The binder, a nanobody, covered a largely nonpolar helix face and the neighbouring loops of a Rap1a immunity protein domain-containing protein from Methylocystis echinoides. All structures and binding outcomes came from prediction, not measurement.

Target sequence: MVTRRRSSLAFALATALILCSGEAFSEDVFNGNRMYNLCTTGKSNPAVKSHATTYVSGVLNTLQLVQSSKSFPKLVCLPDGVTYEQAVDIFCKYLEQNPEQRSKNSAILIVASLARAFPCPN

Starting nanobody: QVQLQESGGGLVQPGGSLRLSCAASGRIKEILYTSWFRQAPGKEREFVATALFDGVTKFYADSVQGRFTVSRDNAKNTVYLQMNSLKPEDTAVYYCAIFGLDYSGYFEFYWGQGTQVTVSS

This is the structural model for those sequences.
Amino acid sequence: MVTRRRSSLAFALATALILCSGEAFSEDVFNGNRMYNLCTTGKSNPAVKSHATTYVSGVLNTLQLVQSSKSFPKLVCLPDGVTYEQAVDIFCKYLEQNPEQRSKNSAILIVASLARAFPCPN
Amino acid sequence: QVQLQESGGGLVQPGGSLRLSCAASGRIKEILYTSWFRQAPGKEREFVATALFDGVTKFYADSVQGRFTVSRDNAKNTVYLQMNSLKPEDTAVYYCAIFGLDYSGYFEFYWGQGTQVTVSS
Repeated sequence: MVTRRRSSLAFALATALILCSGEAFSEDVFNGNRMYNLCTTGKSNPAVKSHATTYVSGVLNTLQLVQSSKSFPKLVCLPDGVTYEQAVDIFCKYLEQNPEQRSKNSAILIVASLARAFPCPN
Repeated sequence: QVQLQESGGGLVQPGGSLRLSCAASGRIKEILYTSWFRQAPGKEREFVATALFDGVTKFYADSVQGRFTVSRDNAKNTVYLQMNSLKPEDTAVYYCAIFGLDYSGYFEFYWGQGTQVTVSS
């Protein structure tokens, strides 16, 4: 008999969550397929659109911080007036037009799409 | 484990040309970009050029714009830096670096060992 004698629902739920989290962590990278679903669903669902915008803005804010260092290349130079909603629209269009790329990591795809749209001048 | 090896460095006269190569072995899950950096003696490492994974998006430091060209040969898994119109101030150890996603889910820089470029008459 297994000694999981804590027969509380909380212990069983905690055990299940740990196992699910471990499996999700190993290969469950938030990729372009998941973001594409947010892009399409977000057209009619404000909560889903907010989720996509928050993710994209987090990636862009971190990129701007990192690329202020001379140790990193400047990949994306946002002109004044570009909004996070506009950045999301550019990213979603990239995913629409490049279905073969959707299995890649979402941060990689966000950076690549915006670097093409808003390259840095020399 | 990922190993990068630069080659093609050497001694060249001002105005001359060199082509550096960076061969990658090992497995990186997803590459965002490959970059060239350089470090002169007693100075901080500085950015030179970057190519994104898409093969078309490229960036150059102001000091090398128009003189250096980064390119890729996907069949050989090799990145090149063509250096033209070389100047004494281009003298440095040149490093290849890859920025990408490892199989543990973290973004990492992978660095080569460097190749010396000396521009002197």

Residues were numbered sequentially along each chain, without an antibody numbering scheme. All mutations were in the binder, and each design was built on and compared with the reference, the best design up to that point.

For p.Ser104Pro/p.Phe107Thr, the predicted verdict was a large loss. The binder's Phe107, in CDR3, had lain against target Ala107 and Ile108, while its Ser104 had no lasting contact. The variant could not be placed reliably. Threonine offers less nonpolar surface and proline restricts the backbone, so either may have contributed.

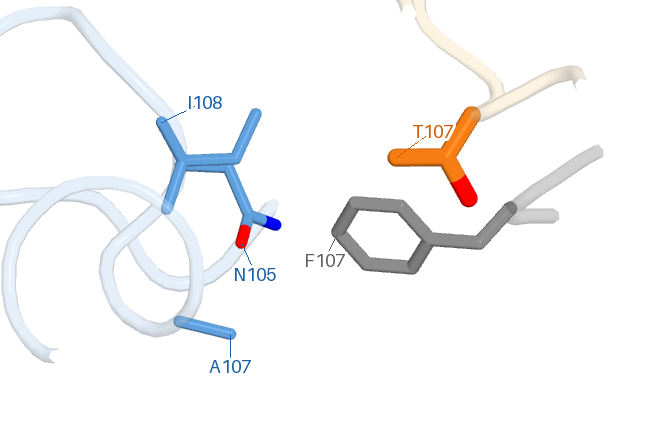
The p.Phe107Thr site beside target Asn105, Ala107 and Ile108, with the old side chain gray, the new one orange and target residues blue. Here and below, any dashes link polar atoms that lie close in one sampled model; some don't hold up in repeat predictions, and the text doesn't count them.

The p.Ser104Trp/p.Phe107Tyr variant was predicted to engage the target far less strongly than the reference. No dependable pose emerged. Tyrosine kept the ring but added a hydroxyl, possibly ill suited to target Ala107 and Ile108, and tryptophan added considerable bulk to CDR3.

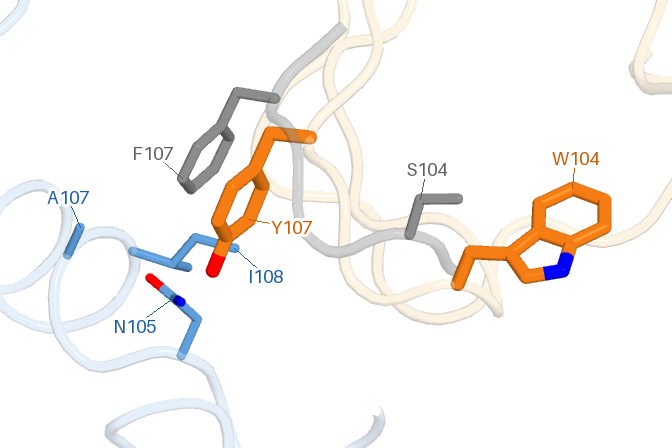
The p.Ser104Trp/p.Phe107Tyr sites with target Asn105, Ala107 and Ile108.

On introducing p.Phe53Glu/p.Phe109Trp, predicted binding fell sharply. The binder's Phe53, in CDR2, had covered target Lys104, Ile108 and Ala112, and its Phe109, in CDR3, had met target Phe72. The new arrangement was uncertain. Burying a carboxylate on that mostly nonpolar patch would be costly, although the larger ring at 109 may also have mattered.

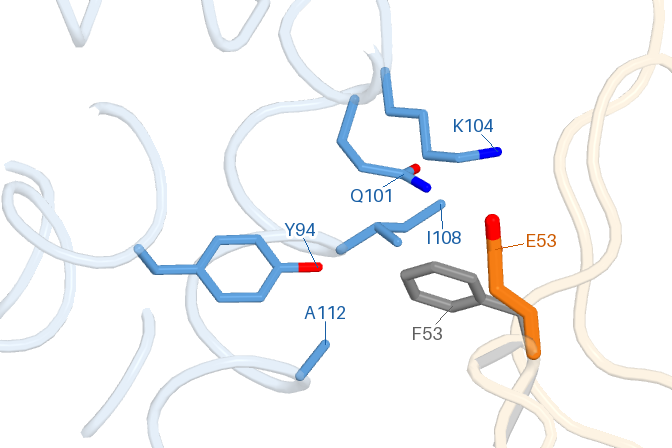
The p.Phe53Glu site with target Lys104, Ile108 and Ala112.

With p.Glu30Leu/p.Tyr103His, the modelled complex seemed much more loosely bound. The binder's Glu30, in CDR1, had rested on target Lys104, Asn105 and Ile108 and hydrogen-bonded to the Asn105 backbone. Its Tyr103, in CDR3, had no regular partner. The pose became unreliable, perhaps because a leucine side chain cannot form hydrogen bonds.

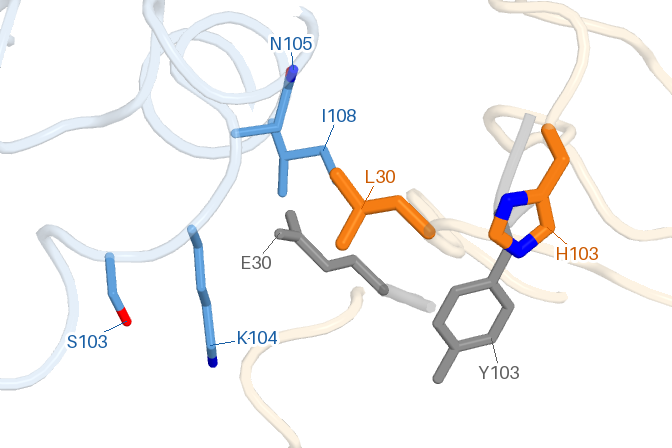
The p.Glu30Leu/p.Tyr103His sites with target Lys104, Asn105 and Ile108.

Evaluation of p.Tyr33Phe/p.Ser35Leu returned a large predicted loss. In CDR1, Tyr33 had sat against target Pro73 and Leu75, while Ser35 only grazed Pro73. No placement was convincing. Phenylalanine removed only a hydroxyl, whereas leucine may have crowded the space beside the target loop.

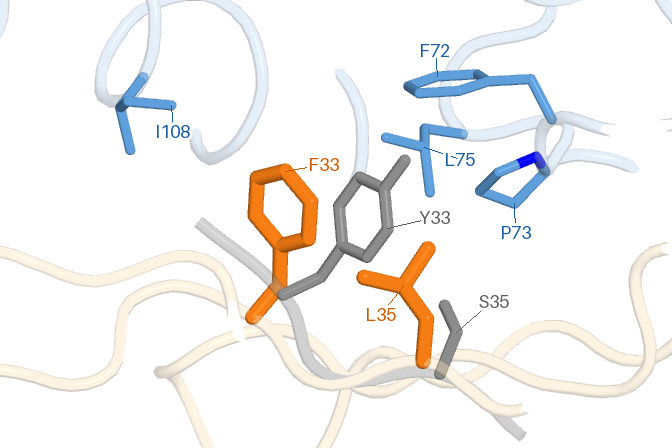
The p.Tyr33Phe/p.Ser35Leu sites with target Phe72, Pro73 and Leu75.

The p.Leu52Ile/p.Thr57Ser variant was predicted to bind more strongly than the reference. In CDR2, Ile52 kept the leucine's contact with target Ala112. Thr57 had pressed on target Ala115, whereas Ser57 only brushed Ala115 and Arg116. The smaller residue may have eased the fit against the helix, though the contacts gave no clear explanation. This design became the reference.

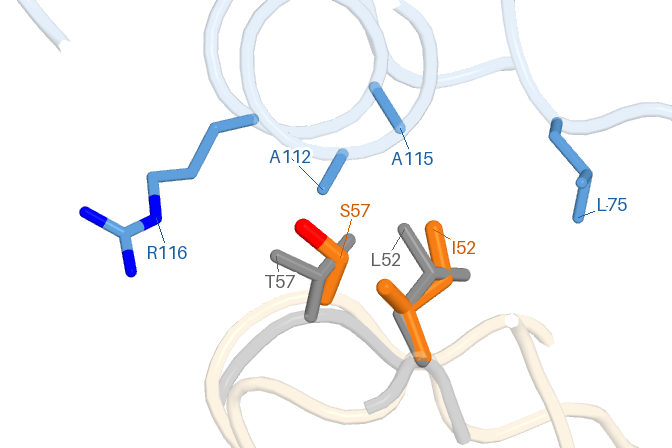
The p.Leu52Ile/p.Thr57Ser sites with target Leu75, Ala112, Ala115 and Arg116.

After p.Ser104Gly/p.Tyr106Asn, computed binding dropped steeply. Neither CDR3 residue had touched the target consistently, yet the variant had no well-defined pose. Contacts did not explain this; a change in loop shape was one possibility.

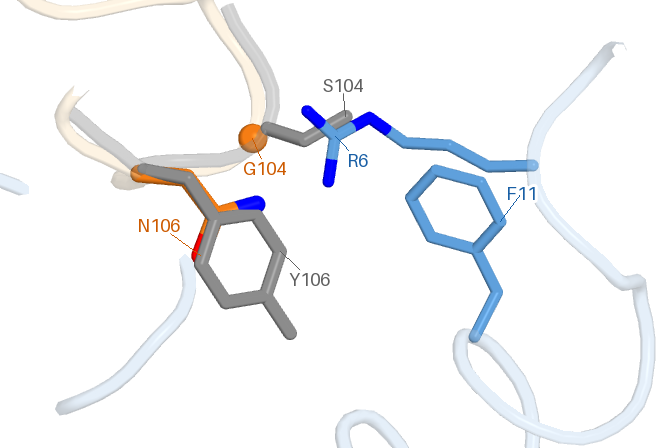
The p.Ser104Gly/p.Tyr106Asn sites with target Arg6 and Phe11.

With p.Tyr33Glu/p.Phe59Tyr, the predicted complex appeared far looser. The binder's Tyr33 had contacted target Pro73 and Leu75, and its Phe59, in CDR2, had bridged target Leu75 and Pro119. Both mutations added polarity against these nonpolar residues, which may explain why the binder could no longer be positioned with confidence.

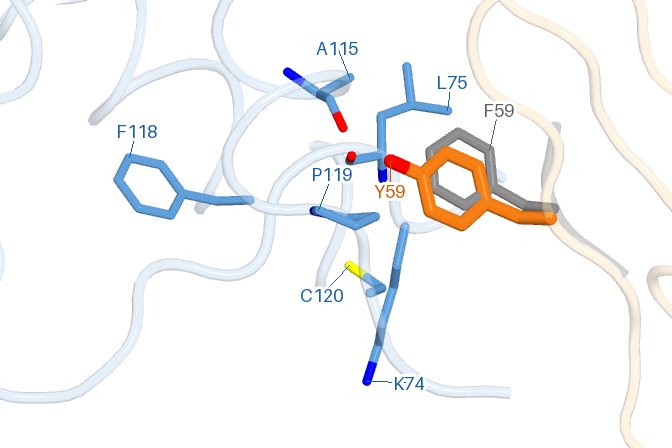
The p.Phe59Tyr site with target Leu75, Ala115 and Pro119.

The computed verdict on p.Thr50Val/p.Tyr106Asn was a large loss. Thr50, in CDR2, had abutted target Pro73, and no trustworthy pose remained. Valine is similar in shape and should suit a proline ring. The recurrence of p.Tyr106Asn cast suspicion on that mutation, but it was never tested alone.

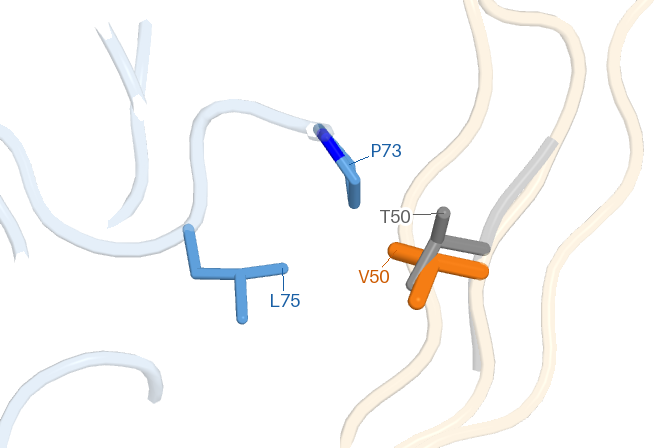
The p.Thr50Val site with target Pro73 and Leu75.

The p.Ser57Trp/p.Phe99Met variant was expected to hold the target much more weakly than the reference. Its binding mode was unresolved. Tryptophan may not have fitted where serine had skimmed target Ala115 and Arg116. Phe99, in CDR3, had no persistent contact but might have supported the loop.

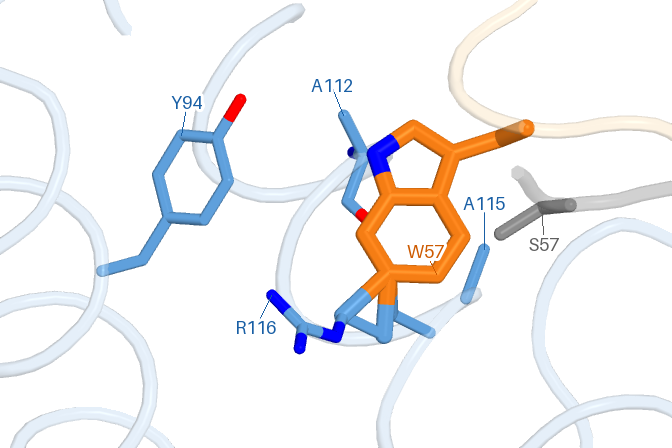
The p.Ser57Trp site with target Ala112, Ala115 and Arg116.

Following p.Ser57Met/p.Ser104Met, predicted binding went down markedly. The pose was again indeterminate. Methionine lengthened both the light contact beside target Ala115 and Arg116 and a CDR3 side chain with no stable partner. Crowding was plausible at either site.

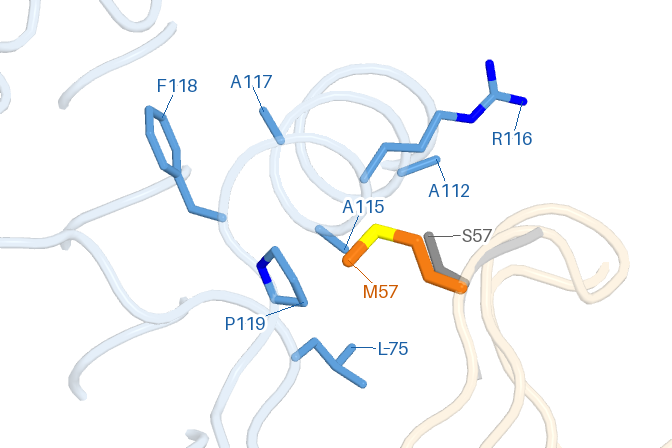
The p.Ser57Met site with target Ala112, Ala115 and Arg116.

With p.Phe107Leu/p.Glu108Phe, the modelled complex seemed far less tightly bound. In this reference, the binder's Phe107 had leaned on target Ile108, while its Glu108 made no sustained contact. No credible pose was found. Leucine retained nonpolar character, so the lost ring or the altered neighbour may have been responsible.

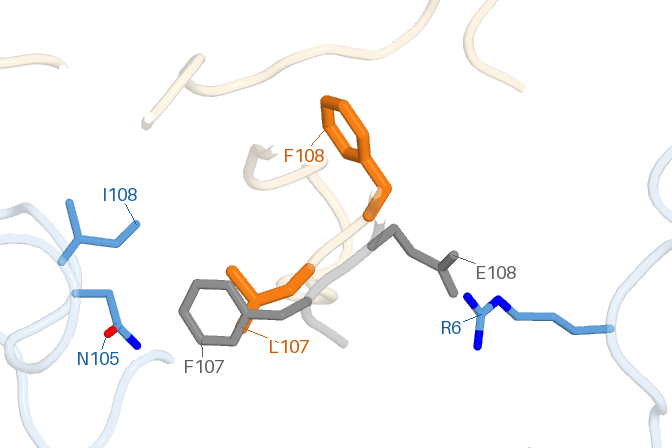
The p.Phe107Leu/p.Glu108Phe sites with target Arg6, Asn105 and Ile108.

Assessment of p.Leu32Phe/p.Phe109Met gave a predicted loss. Leu32, in CDR1, had nestled against target Ile108 and Val111, and the binder's Phe109 against target Phe72. The variant's placement was doubtful. A rigid ring may have fitted the helix poorly, and methionine gave up an aromatic pairing.

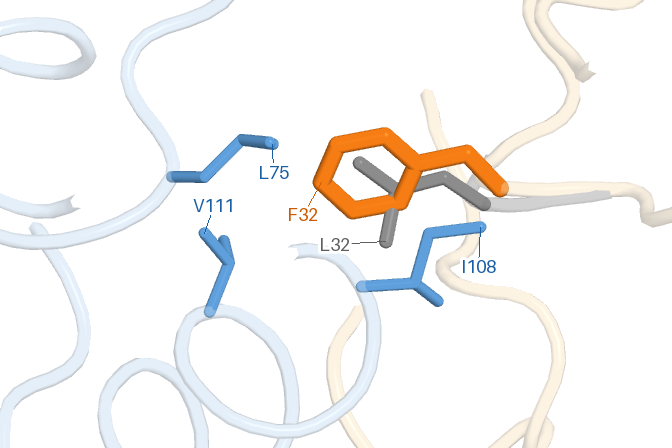
The p.Leu32Phe site with target Leu75, Ile108 and Val111.

The p.Glu30Asp/p.Lys58Leu variant engaged the target more strongly than the reference in the prediction. The shorter Asp30 kept the hydrogen bond to the target's Asn105 backbone and the contact with Lys104, but no longer packed against Asn105 or Ile108. Position 58, in CDR2, had no steady partner before or after, and the binder's Phe59 lost target Pro119. These contacts did not account for the gain. Both mutations were carried into the new reference.

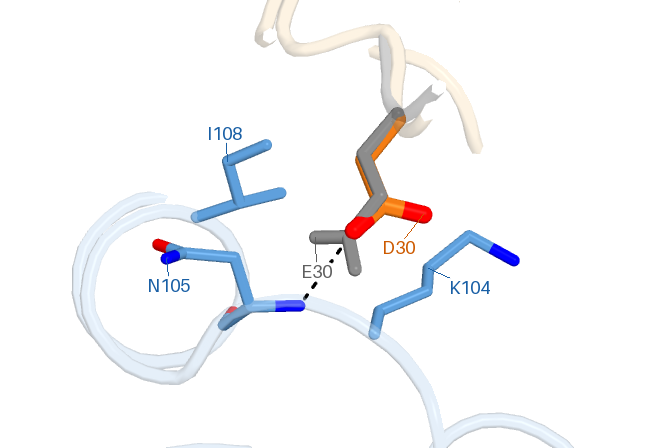
The p.Glu30Asp site with target Lys104, Asn105 and Ile108.

On introducing p.Leu101Tyr/p.Phe109Leu, predicted binding stayed about level. Tyr101, in CDR3, met target Asn105 as leucine had. Binder position 109 had no consistent contact in either this reference or the variant, which may explain its tolerance here. The reference was retained.

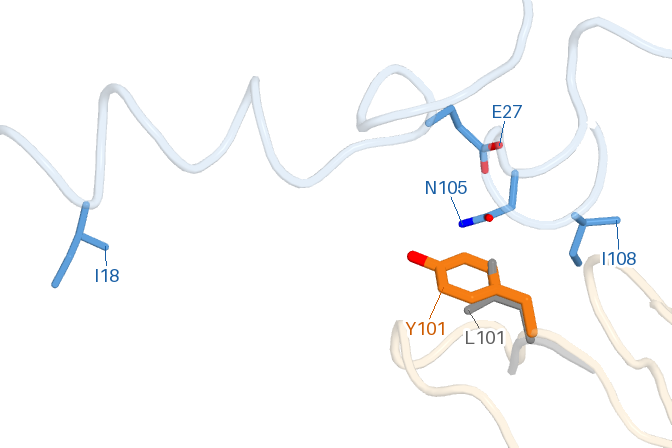
The p.Leu101Tyr site with target Glu27, Asn105 and Ile108.

With p.Tyr33Phe/p.Asp102Gly, the modelled complex seemed much more tightly bound. The binder's Phe33 kept target Pro73 and Leu75 and added Phe72, while its Phe59 regained target Pro119. Position 102, in CDR3, remained without a regular contact. Removing the hydroxyl may have suited the nonpolar loop, but glycine could also have helped by relaxing CDR3. The result pointed to p.Ser35Leu as the earlier liability, although the backgrounds differed. This design became the reference.

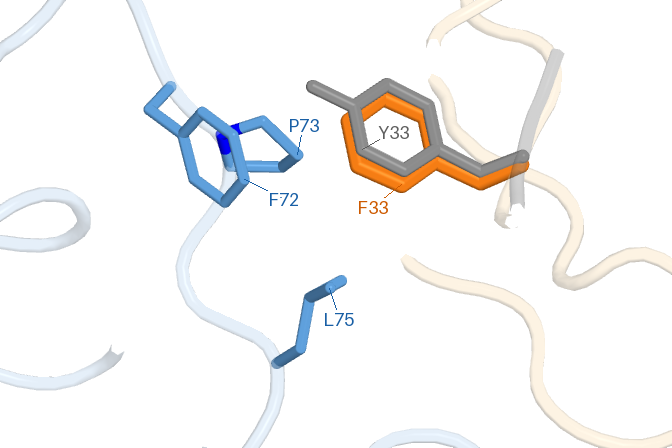
The p.Tyr33Phe site with target Phe72, Pro73 and Leu75.

For p.Leu32Ala/p.Ser57Val, the predicted verdict was a loss. The binder's Ala32 kept target Ile108 but no longer reached Val111, and Val57 lost serine's light touch on target Ala115 and Arg116. Elsewhere, binder Glu44 gained a salt bridge to target Lys70, Phe47 gained target Phe72, and Ile52 exchanged target Leu75 for Arg116. The binder's Phe59 lost both Leu75 and Pro119. The new contacts apparently did not offset the lost nonpolar packing.

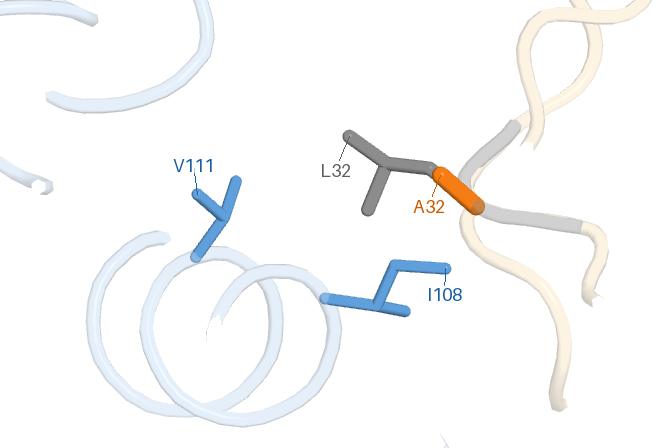
The p.Leu32Ala site with target Ile108 and Val111.

The best design overall therefore carried p.Glu30Asp/p.Tyr33Phe/p.Leu52Ile/p.Thr57Ser/p.Lys58Leu/p.Asp102Gly. It was predicted to bind far better than the starting nanobody, with a confidently modelled interface.

Final nanobody: QVQLQESGGGLVQPGGSLRLSCAASGRIKDILFTSWFRQAPGKEREFVATAIFDGVSLFYADSVQGRFTVSRDNAKNTVYLQMNSLKPEDTAVYYCAIFGLGYSGYFEFYWGQGTQVTVSS

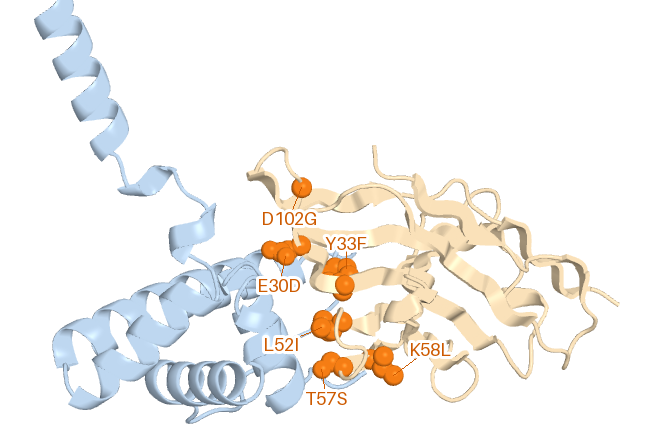
The whole final complex, with the target pale blue, the binder pale orange and side chains differing from the start as orange spheres.

The predictions favored nonpolar coverage of two adjoining target patches, though paired mutations left individual contributions uncertain. On the helix, binder Leu32, Ile52, Phe53 and Phe107 covered target Ile108, Val111 and Ala112, with mid-sized aliphatic side chains at 32 and 52 and phenyl rings at 53 and 107. On the loops, binder Phe33, Phe47, Thr50, Phe59, Phe99 and Phe109 enclosed target Phe72, Pro73, Leu75 and Pro119. Polar anchors complemented this core: a short acid at binder position 30 bonded to the target's Asn105 backbone, and binder Asp54 formed a salt bridge with target Arg116.

The predictions also favored keeping serine at binder positions 35 and 57. They argued against charge at 33 or 53, a nonpolar residue at 30, resizing Leu32 and replacing Phe107. Every design that altered the binder's Ser104 or Tyr106 was also predicted to bind far worse, so a lack of steady target contact did not make a CDR3 position safe to change.